Residue swaps in a minibinder for a Rieske domain-containing protein

The target is a Rieske domain-containing protein from Actinomycetota, and the binder is a 70-residue minibinder.

Target sequence: MTGVRACVLSDLADGAALRVEIDGRPVALVRLGDRVHAIDDTCSHADVSLAEGDVDVDECALECWKHGSLFDLETGEALTLPAIKPVAVHAVSLEADEVFVTLAGSATSTEGPGACWEGIA

Starting binder sequence: NFRIRRYAYELAYYIYRYQEDEVEELLNDPELMERAFYNTSKRFLKKRGLNLSPEALGREAKRYFLAFLQ

Structure prediction before any mutation:
């Protein structure tokens, strides 16, 4: 399962976030070491770009710039108020130094709210 | 305790001011509300370098928040 090509890995610095469009849906990509996380780019509280926020490497989370709500990169959970609704977590695969994203709930996905899930049984 | 109440009021008012549709969901899910106030209090204390109990701050902030809704 390769998903939709999002970017070249070298365009995404370690500890950085990047907004990409996957099938018309904005997605925030966050690189933490040799892993890349993908979540919806729209903060569930303030309708602003999460990729413009701050990456918290120690918490494996992305902080929204507007009201400071923290989102878990593995689960999409809104960890801190005022946000309470989670954002979707999308599957990521790395092939030949390129990042591929499979949107959660797509016809090719069997689901799995983990960052690494790609239709496993 | 005075410090806990002071910061709890500040935190609760901030959350109250920026809450919109989230209030109903918080009121209908006590476990979510407890977890959310705990995590938010822990983050608040970390960013300010305060050595206070996130459990106590979260409990007091929740109390003020509920009072603001009335």
């Amino acid at each position: 399962m390769t998903g939709v090509r999002a970017c070249v890995l070298s365009d995404l610095a370690d500890g950085a976030a990047l907004r990409v469009e996957i099938d018309g849906r904005p997605v925030a990509l966050v690189r933490l070491g040799d892993r890349v996380h993908a979540i919806d780019d729209t903060c569930s509280h303030a309708d602003v770009s999460l990729a413009e926020g701050d990456v918290d490497v120690d918490e494996c989370a992305l902080e929204c710039w507007k009201h400071g709500s923290l989102f878990d990169l593995e689960t999409g959970e809104a960890l801190t108020l005022p946000a309470i609704k989670p954002v979707a977590v999308h599957a990521v695969s790395l092939e030949a130094d390129e990042v591929f994203v499979t949107l959660a709930g797509s016809a090719t996905s069997t689901e799995g709210p983990g960052a690494c899930w790609e239709g496993i049984a | 305790n005075f410090r806990i109440r002071r910061y709890a009021y500040e935190l609760a008012y901030y959350i109250y001011r920026y809450q919109e549709d989230e209030v109903e969901e918080l009121l209908n899910d006590p476990e979510l509300m407890e977890r959310a106030f705990y995590n938010t209090s822990k983050r608040f204390l970390k960013k300010r370098g305060l050595n206070l109990s996130p459990e106590a701050l979260g409990r007091e902030a929740k109390r003020y928040f509920l009072a603001f809704l009335q």

Every structure and every outcome described here was computed, and none was measured in a laboratory.

The first design made two swaps in helix 2 of the starting binder, which was the current lead: Arg35Lys and Arg43Ile. Arg35 formed a salt bridge with target Glu77. Arg43 formed salt bridges with target Asp56 and Glu63 and packed on Leu70 and Thr80. The pair ranked about the same as the lead, which stayed as it was. Lys35 kept the salt bridge, while Ile43 kept only the packing. Binder Lys47 now also paired with Asp56, which may have made up for some of the lost charge.

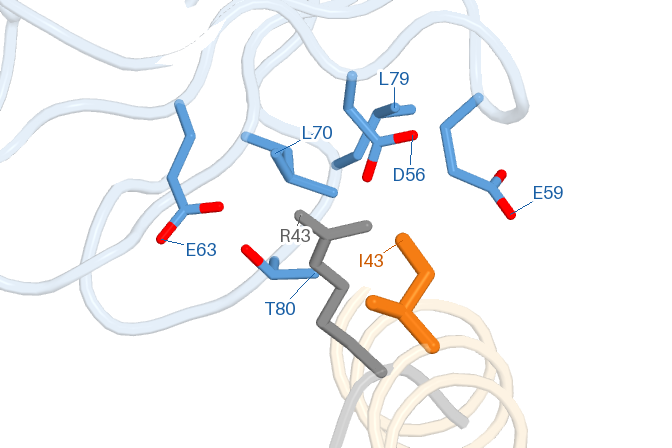
Arg43Ile, with target residues Asp56, Glu59, Glu63, Leu70, Leu79 and Thr80; the old side chain is gray, the new one orange and the target blue. Each close-up shows one of several predicted models, with close polar atoms joined by dashes; some don't hold up in repeat predictions, and the text doesn't count them.

The next design carried one swap, Thr40Tyr, in helix 2. Thr40 packed on target Thr80, and its side chain hydrogen-bonded to the backbone of Leu81. The swap was predicted to impair binding severely, so the current lead was kept. The model gave no reliable placement for Tyr40. Tyrosine is much larger than threonine, and there was probably too little room for it here.

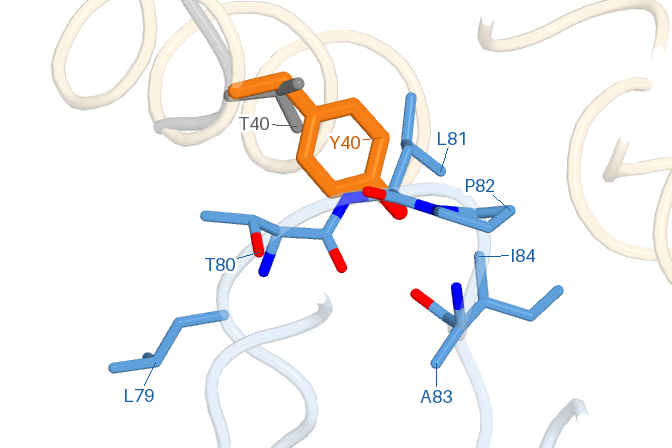
Thr40Tyr laid onto the earlier design's pose, near target residues Leu79 to Ile84.

Glu25Leu came next, in helix 1. Glu25 packed on target Ile84 and formed a salt bridge with Lys85. This design ranked better and became the current lead. Leu25 packed on both Ile84 and Lys85, and neighboring Glu22 took over the salt bridge to Lys85, giving up its contacts with His45 and Ile84. The gain may reflect a greasy side chain added beside Ile84 while Lys85 still had an acidic partner.

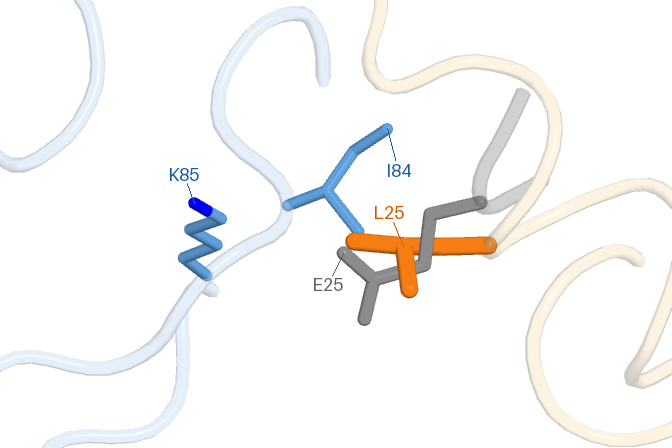
Glu25Leu beside target residues Ile84 and Lys85.

Tyr18Asn, also in helix 1, was then tried on the new lead. Tyr18 packed on target His67 and Pro82, and its backbone hydrogen-bonded to His45. Predicted binding was essentially unchanged, and the lead stayed in place. Asn18 kept all of those contacts and added a hydrogen bond to His67. The polar contact perhaps offset the loss of the larger aromatic ring.

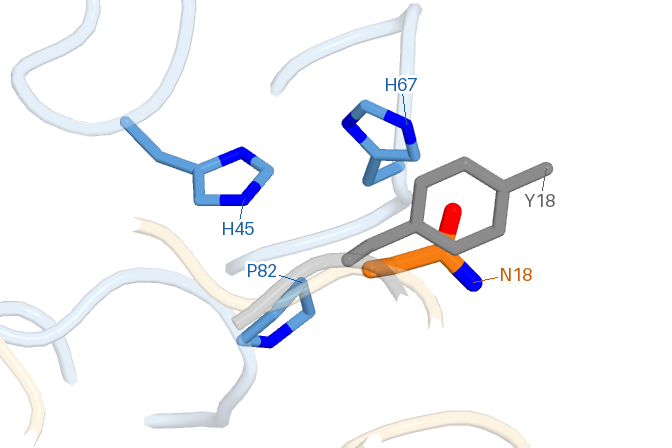
Tyr18Asn near target residues His45, His67 and Pro82.

Two swaps in helix 2 followed, Arg43Leu and Lys47Asn. Arg43 made the salt bridges and packing already described, and Lys47 formed a salt bridge with target Glu63. Together they ranked worse, and the lead did not change. Leu43 still packed on Leu70 and Thr80, but Asn47 had no steady contact. Both positive charges facing Asp56 and Glu63 were gone, a likely reason for the drop, though the two swaps were not separated.

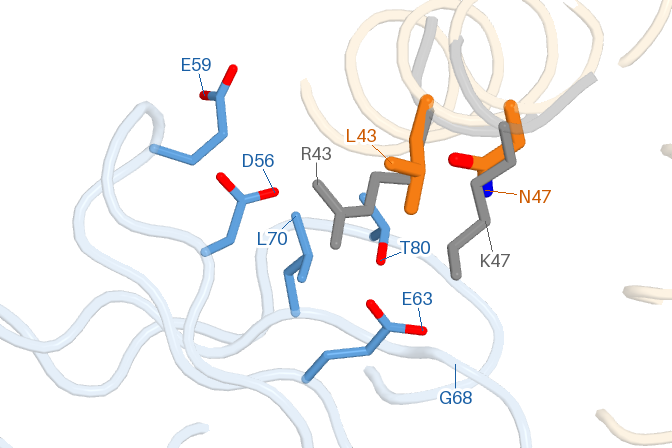
Arg43Leu and Lys47Asn, with target residues Asp56, Glu59, Glu63, Gly68, Leu70 and Thr80.

Another design paired Gln19Ala in helix 1 with Arg43Tyr in helix 2. The side chain of Gln19 hydrogen-bonded to the backbone of target Pro82, and Arg43 held its place against Asp56, Glu63, Leu70 and Thr80. The pair was predicted to improve binding, and both swaps were carried forward in a new lead. Ala19 packed on Pro82. Tyr43 packed on Glu63, Leu70 and Thr80 and hydrogen-bonded to Glu63. Tyrosine can offer both a ring and a polar group, which may suit this mixed surface, but the share owed to each swap is unknown. Glu22 moved back to Ile84, leaving Lys85 without its salt bridge.

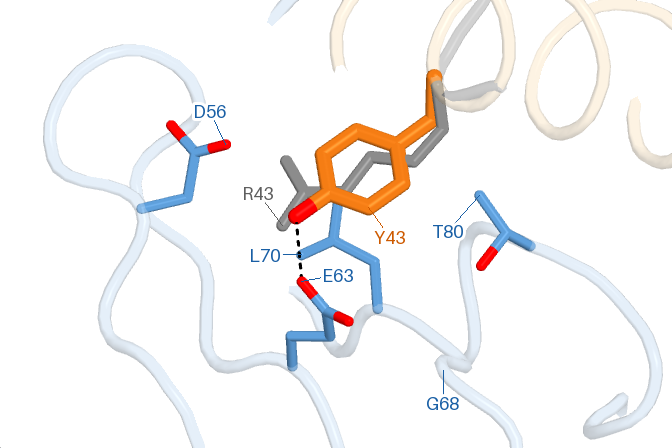
Arg43Tyr, with the old binder laid onto the new pose, near target residues Asp56, Glu63, Gly68, Leu70 and Thr80.

Glu22Arg, Lys42Leu and Lys47Glu were then made together. Glu22 packed on target Ile84, Lys42 had no steady contact, and Lys47 paired with Glu63. The trio ranked far worse, and the current lead held. None of the three new side chains could be placed with confidence. Glu47 would put a negative charge near the target's acidic Glu63, a plausible source of trouble, but the blame cannot be divided.

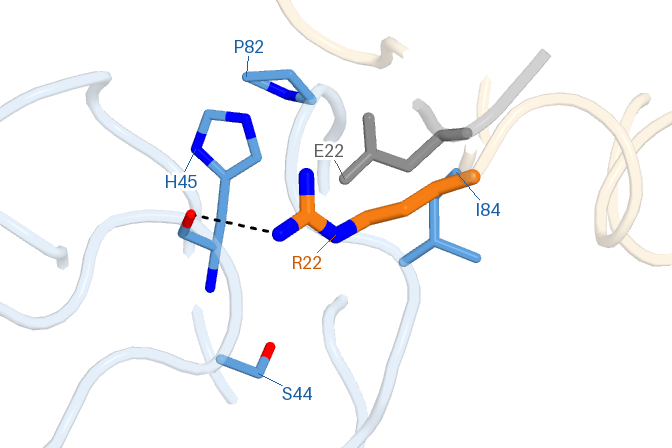
Glu22Arg near target residues Ser44, His45, Pro82 and Ile84.

Helix 1 took two swaps in the following design, Tyr14Arg and Glu22His. The side chain of Tyr14 hydrogen-bonded to the backbone of target His67, and Glu22 packed on Ile84. Binding was predicted to be far weaker, so neither swap was kept. Yet Arg14 still made the hydrogen bond, and His22 packed on both His45 and Ile84. Ala19 lost its packing on Pro82, but the contacts do not account for so large a drop.

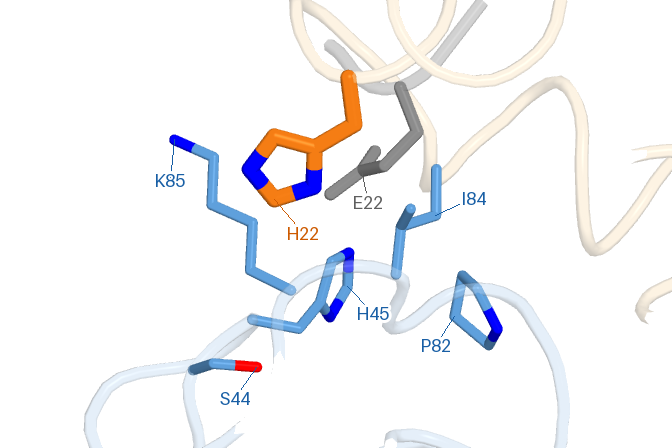
Glu22His near target residues Ser44, His45, Pro82, Ile84 and Lys85.

Tyr18Asn was tested again, now beside Ala19 and Tyr43. Tyr18 had the same contacts as before, with His45, His67 and Pro82 on the target. Once more the design ranked level with the lead, which was retained. Asn18 kept those contacts and gained the hydrogen bond to His67. Smaller shifts nearby went both ways, so this position appears tolerant of a smaller polar side chain.

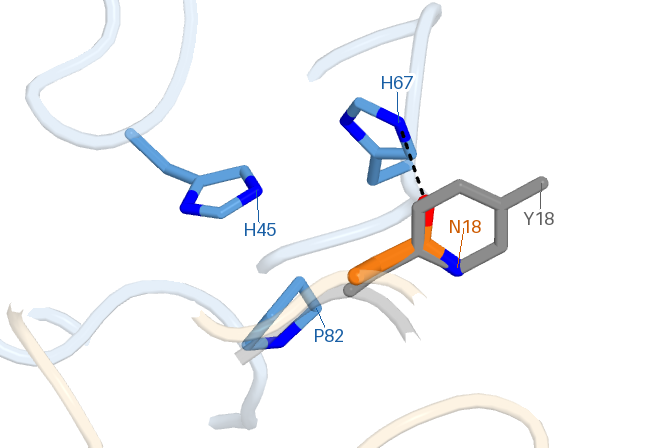
Tyr18Asn, retested, near target residues His45, His67 and Pro82.

Three swaps were combined next: Tyr14Phe, Tyr18Glu and Tyr43Gln. Tyr14 and Tyr18 contacted the target as described above, and Tyr43 touched Glu63, Leu70 and Thr80. The design ranked worse and was set aside. Phe14 packed on His67 but, having no hydroxyl, lost the hydrogen bond. Glu18 kept its neighbors and hydrogen-bonded to His67. Gln43 lost Glu63 and bonded instead to Thr80 and the backbone of Gly68. Which swap did the harm cannot be read from this design.

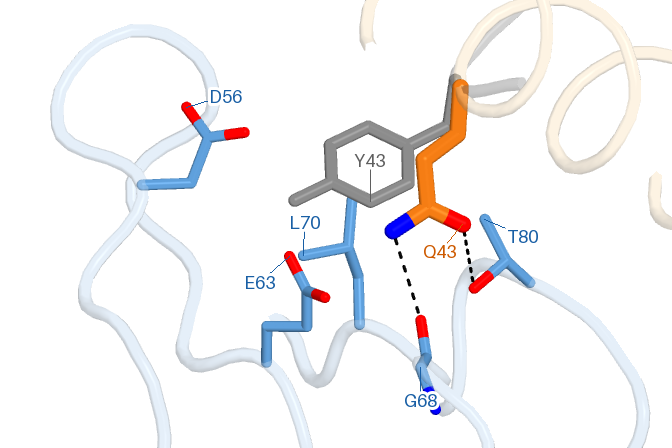
Tyr43Gln near target residues Asp56, Glu63, Gly68, Leu70 and Thr80.

Glu22Met, Leu25Phe and Tyr38Ile formed another trio. Glu22 and Leu25 both packed on target Ile84, while Tyr38 had no steady contact. The prediction was a large loss of binding, and the lead stood. Met22 packed on Ile84 and Lys85, but Phe25 reached only Lys85. The bulkier ring may fit poorly beside Ile84, though three swaps together leave that open.

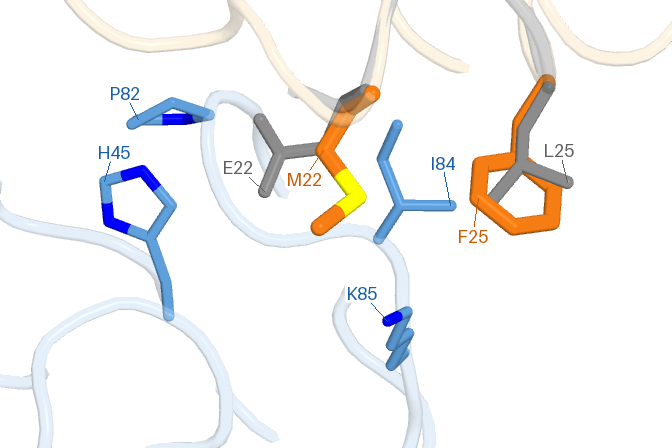
Glu22Met and Leu25Phe near target residues His45, Pro82, Ile84 and Lys85.

Tyr43Gln was then made alone. Tyr43 packed on target Glu63, Leu70 and Thr80 and hydrogen-bonded to Glu63. On its own the swap ranked worse, and the lead kept its tyrosine. Gln43 again lost Glu63 and bonded to Thr80 and the backbone of Gly68, while Lys46 lost its salt bridge with Glu59. Losing the aromatic ring is a likely cause, since new hydrogen bonds did not compensate.

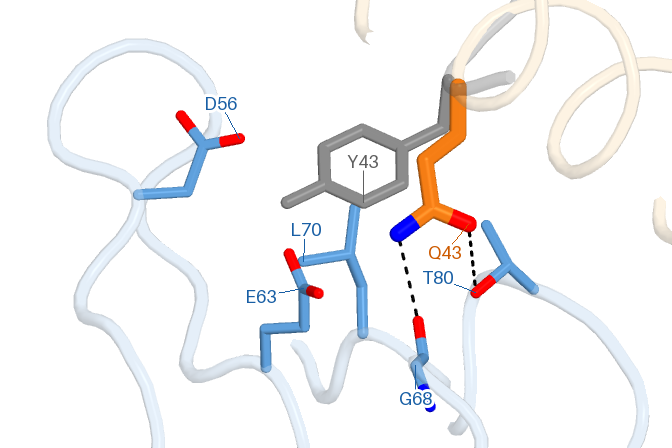
Tyr43Gln as a single swap, near target residues Asp56, Glu63, Gly68, Leu70 and Thr80.

Leu25Glu, Glu31Ala and Asn51Asp came as a set, the first restoring the starting residue. Leu25 packed on target Ile84; Glu31 in helix 2 and Asn51 in a loop had no steady contact. The set was predicted to improve binding, and all three swaps joined the current lead. Glu25 still packed on Ile84 and regained the salt bridge with Lys85, which had lacked an acidic partner. That may have helped, but the other two swaps could also have contributed.

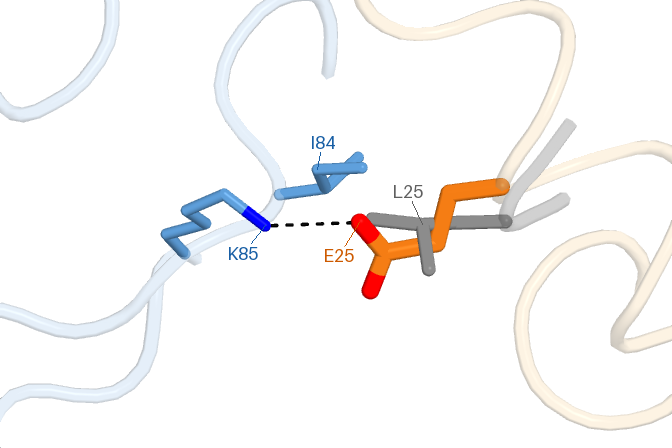
Leu25Glu beside target residues Ile84 and Lys85.

Tyr14Arg returned, this time with Lys47Glu. Tyr14 hydrogen-bonded through its side chain to the backbone of target His67, and Lys47 paired with Glu63. The result ranked far worse, leaving the lead unchanged. Neither new residue kept a steady contact, and Tyr43 lost a hydrogen bond to Asp56. Placing Glu47 near acidic Glu63 probably brought repulsion, but Arg14 may share the blame.

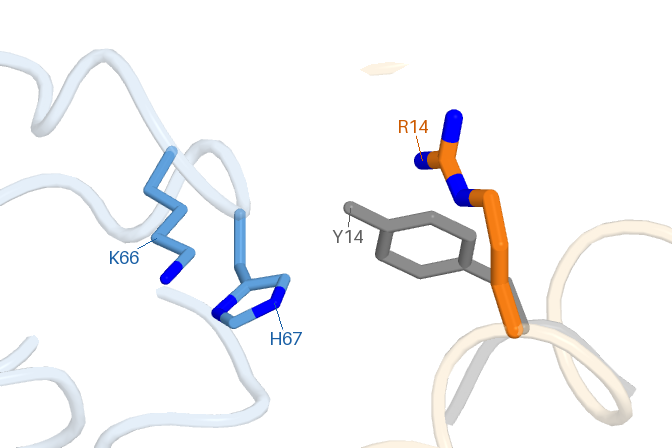
Tyr14Arg near target residues Lys66 and His67.

Three neighbors in helix 2 changed together: Tyr43Leu, Lys46Asn and Lys47Arg. Tyr43 hydrogen-bonded to target Asp56 and Glu63 and packed on Glu63, Leu70, Thr80 and Trp117. Lys46 paired with Asp56 and Glu59, and Lys47 with Glu63. Predicted binding fell sharply, and the lead was kept. Leu43 packed only on Leu70 and Thr80, and Asn46 had little more than a faint contact with Glu59. Arg47 paired with both Asp56 and Glu63, so the lost contacts at 43 and 46 are the likelier cause.

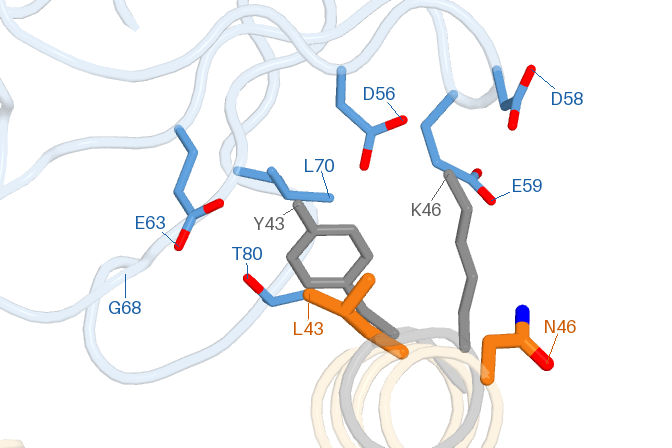
Tyr43Leu and Lys46Asn, with target residues Asp56, Asp58, Glu59, Glu63, Gly68, Leu70 and Thr80.

Phe37Trp, in helix 2, was a single swap. Phe37 packed on target Leu81. The design ranked about the same, so the lead did not change. Trp37 packed on Leu81 too, and one aromatic side chain seems to have stood in for the other.

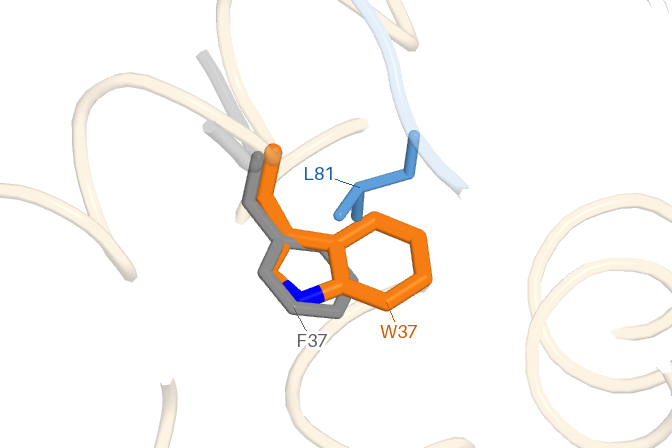
Phe37Trp against target residue Leu81.

The best design overall was therefore the lead that carried Gln19Ala, Glu31Ala, Tyr43 in place of Arg43, and Asn51Asp, with Glu25 as at the start. It ranked far better than the starting binder.

Final binder sequence: NFRIRRYAYELAYYIYRYAEDEVEELLNDPALMERAFYNTSKYFLKKRGLDLSPEALGREAKRYFLAFLQ

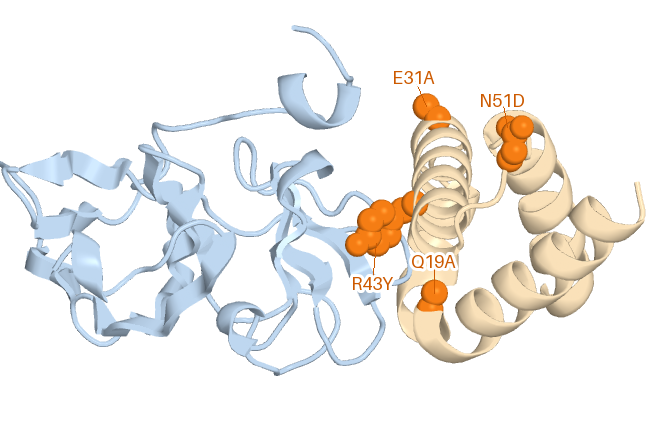
The whole final complex, with the target in pale blue, the binder in pale orange and the side chains that differ from the start as orange spheres.

For this target, the predictions favor a two-helix interface with a different chemistry at each end. In helix 2, position 43 favored tyrosine: glutamine alone ranked worse, and leucine appeared only in combinations that lost ground. Lysines at 46 and 47 suit the acidic patch of Asp56, Glu59 and Glu63. Glutamate at 47 is best avoided, though it was never tested alone. Position 40 wants a small side chain such as threonine, while 37 accepted either phenylalanine or tryptophan against Leu81.

In helix 1, tyrosine at 14 is the safest choice, since arginine and phenylalanine appeared only in designs that ranked lower, always with other swaps. Position 18 tolerated asparagine, and alanine at 19 was compatible with a better design. Keeping glutamate at 22 is prudent, as arginine, histidine and methionine all came in combinations that fared far worse. Position 25 depends on its surroundings: leucine and glutamate each featured in an improvement. The safer reading is to cover Ile84 and keep an acidic partner within reach of Lys85.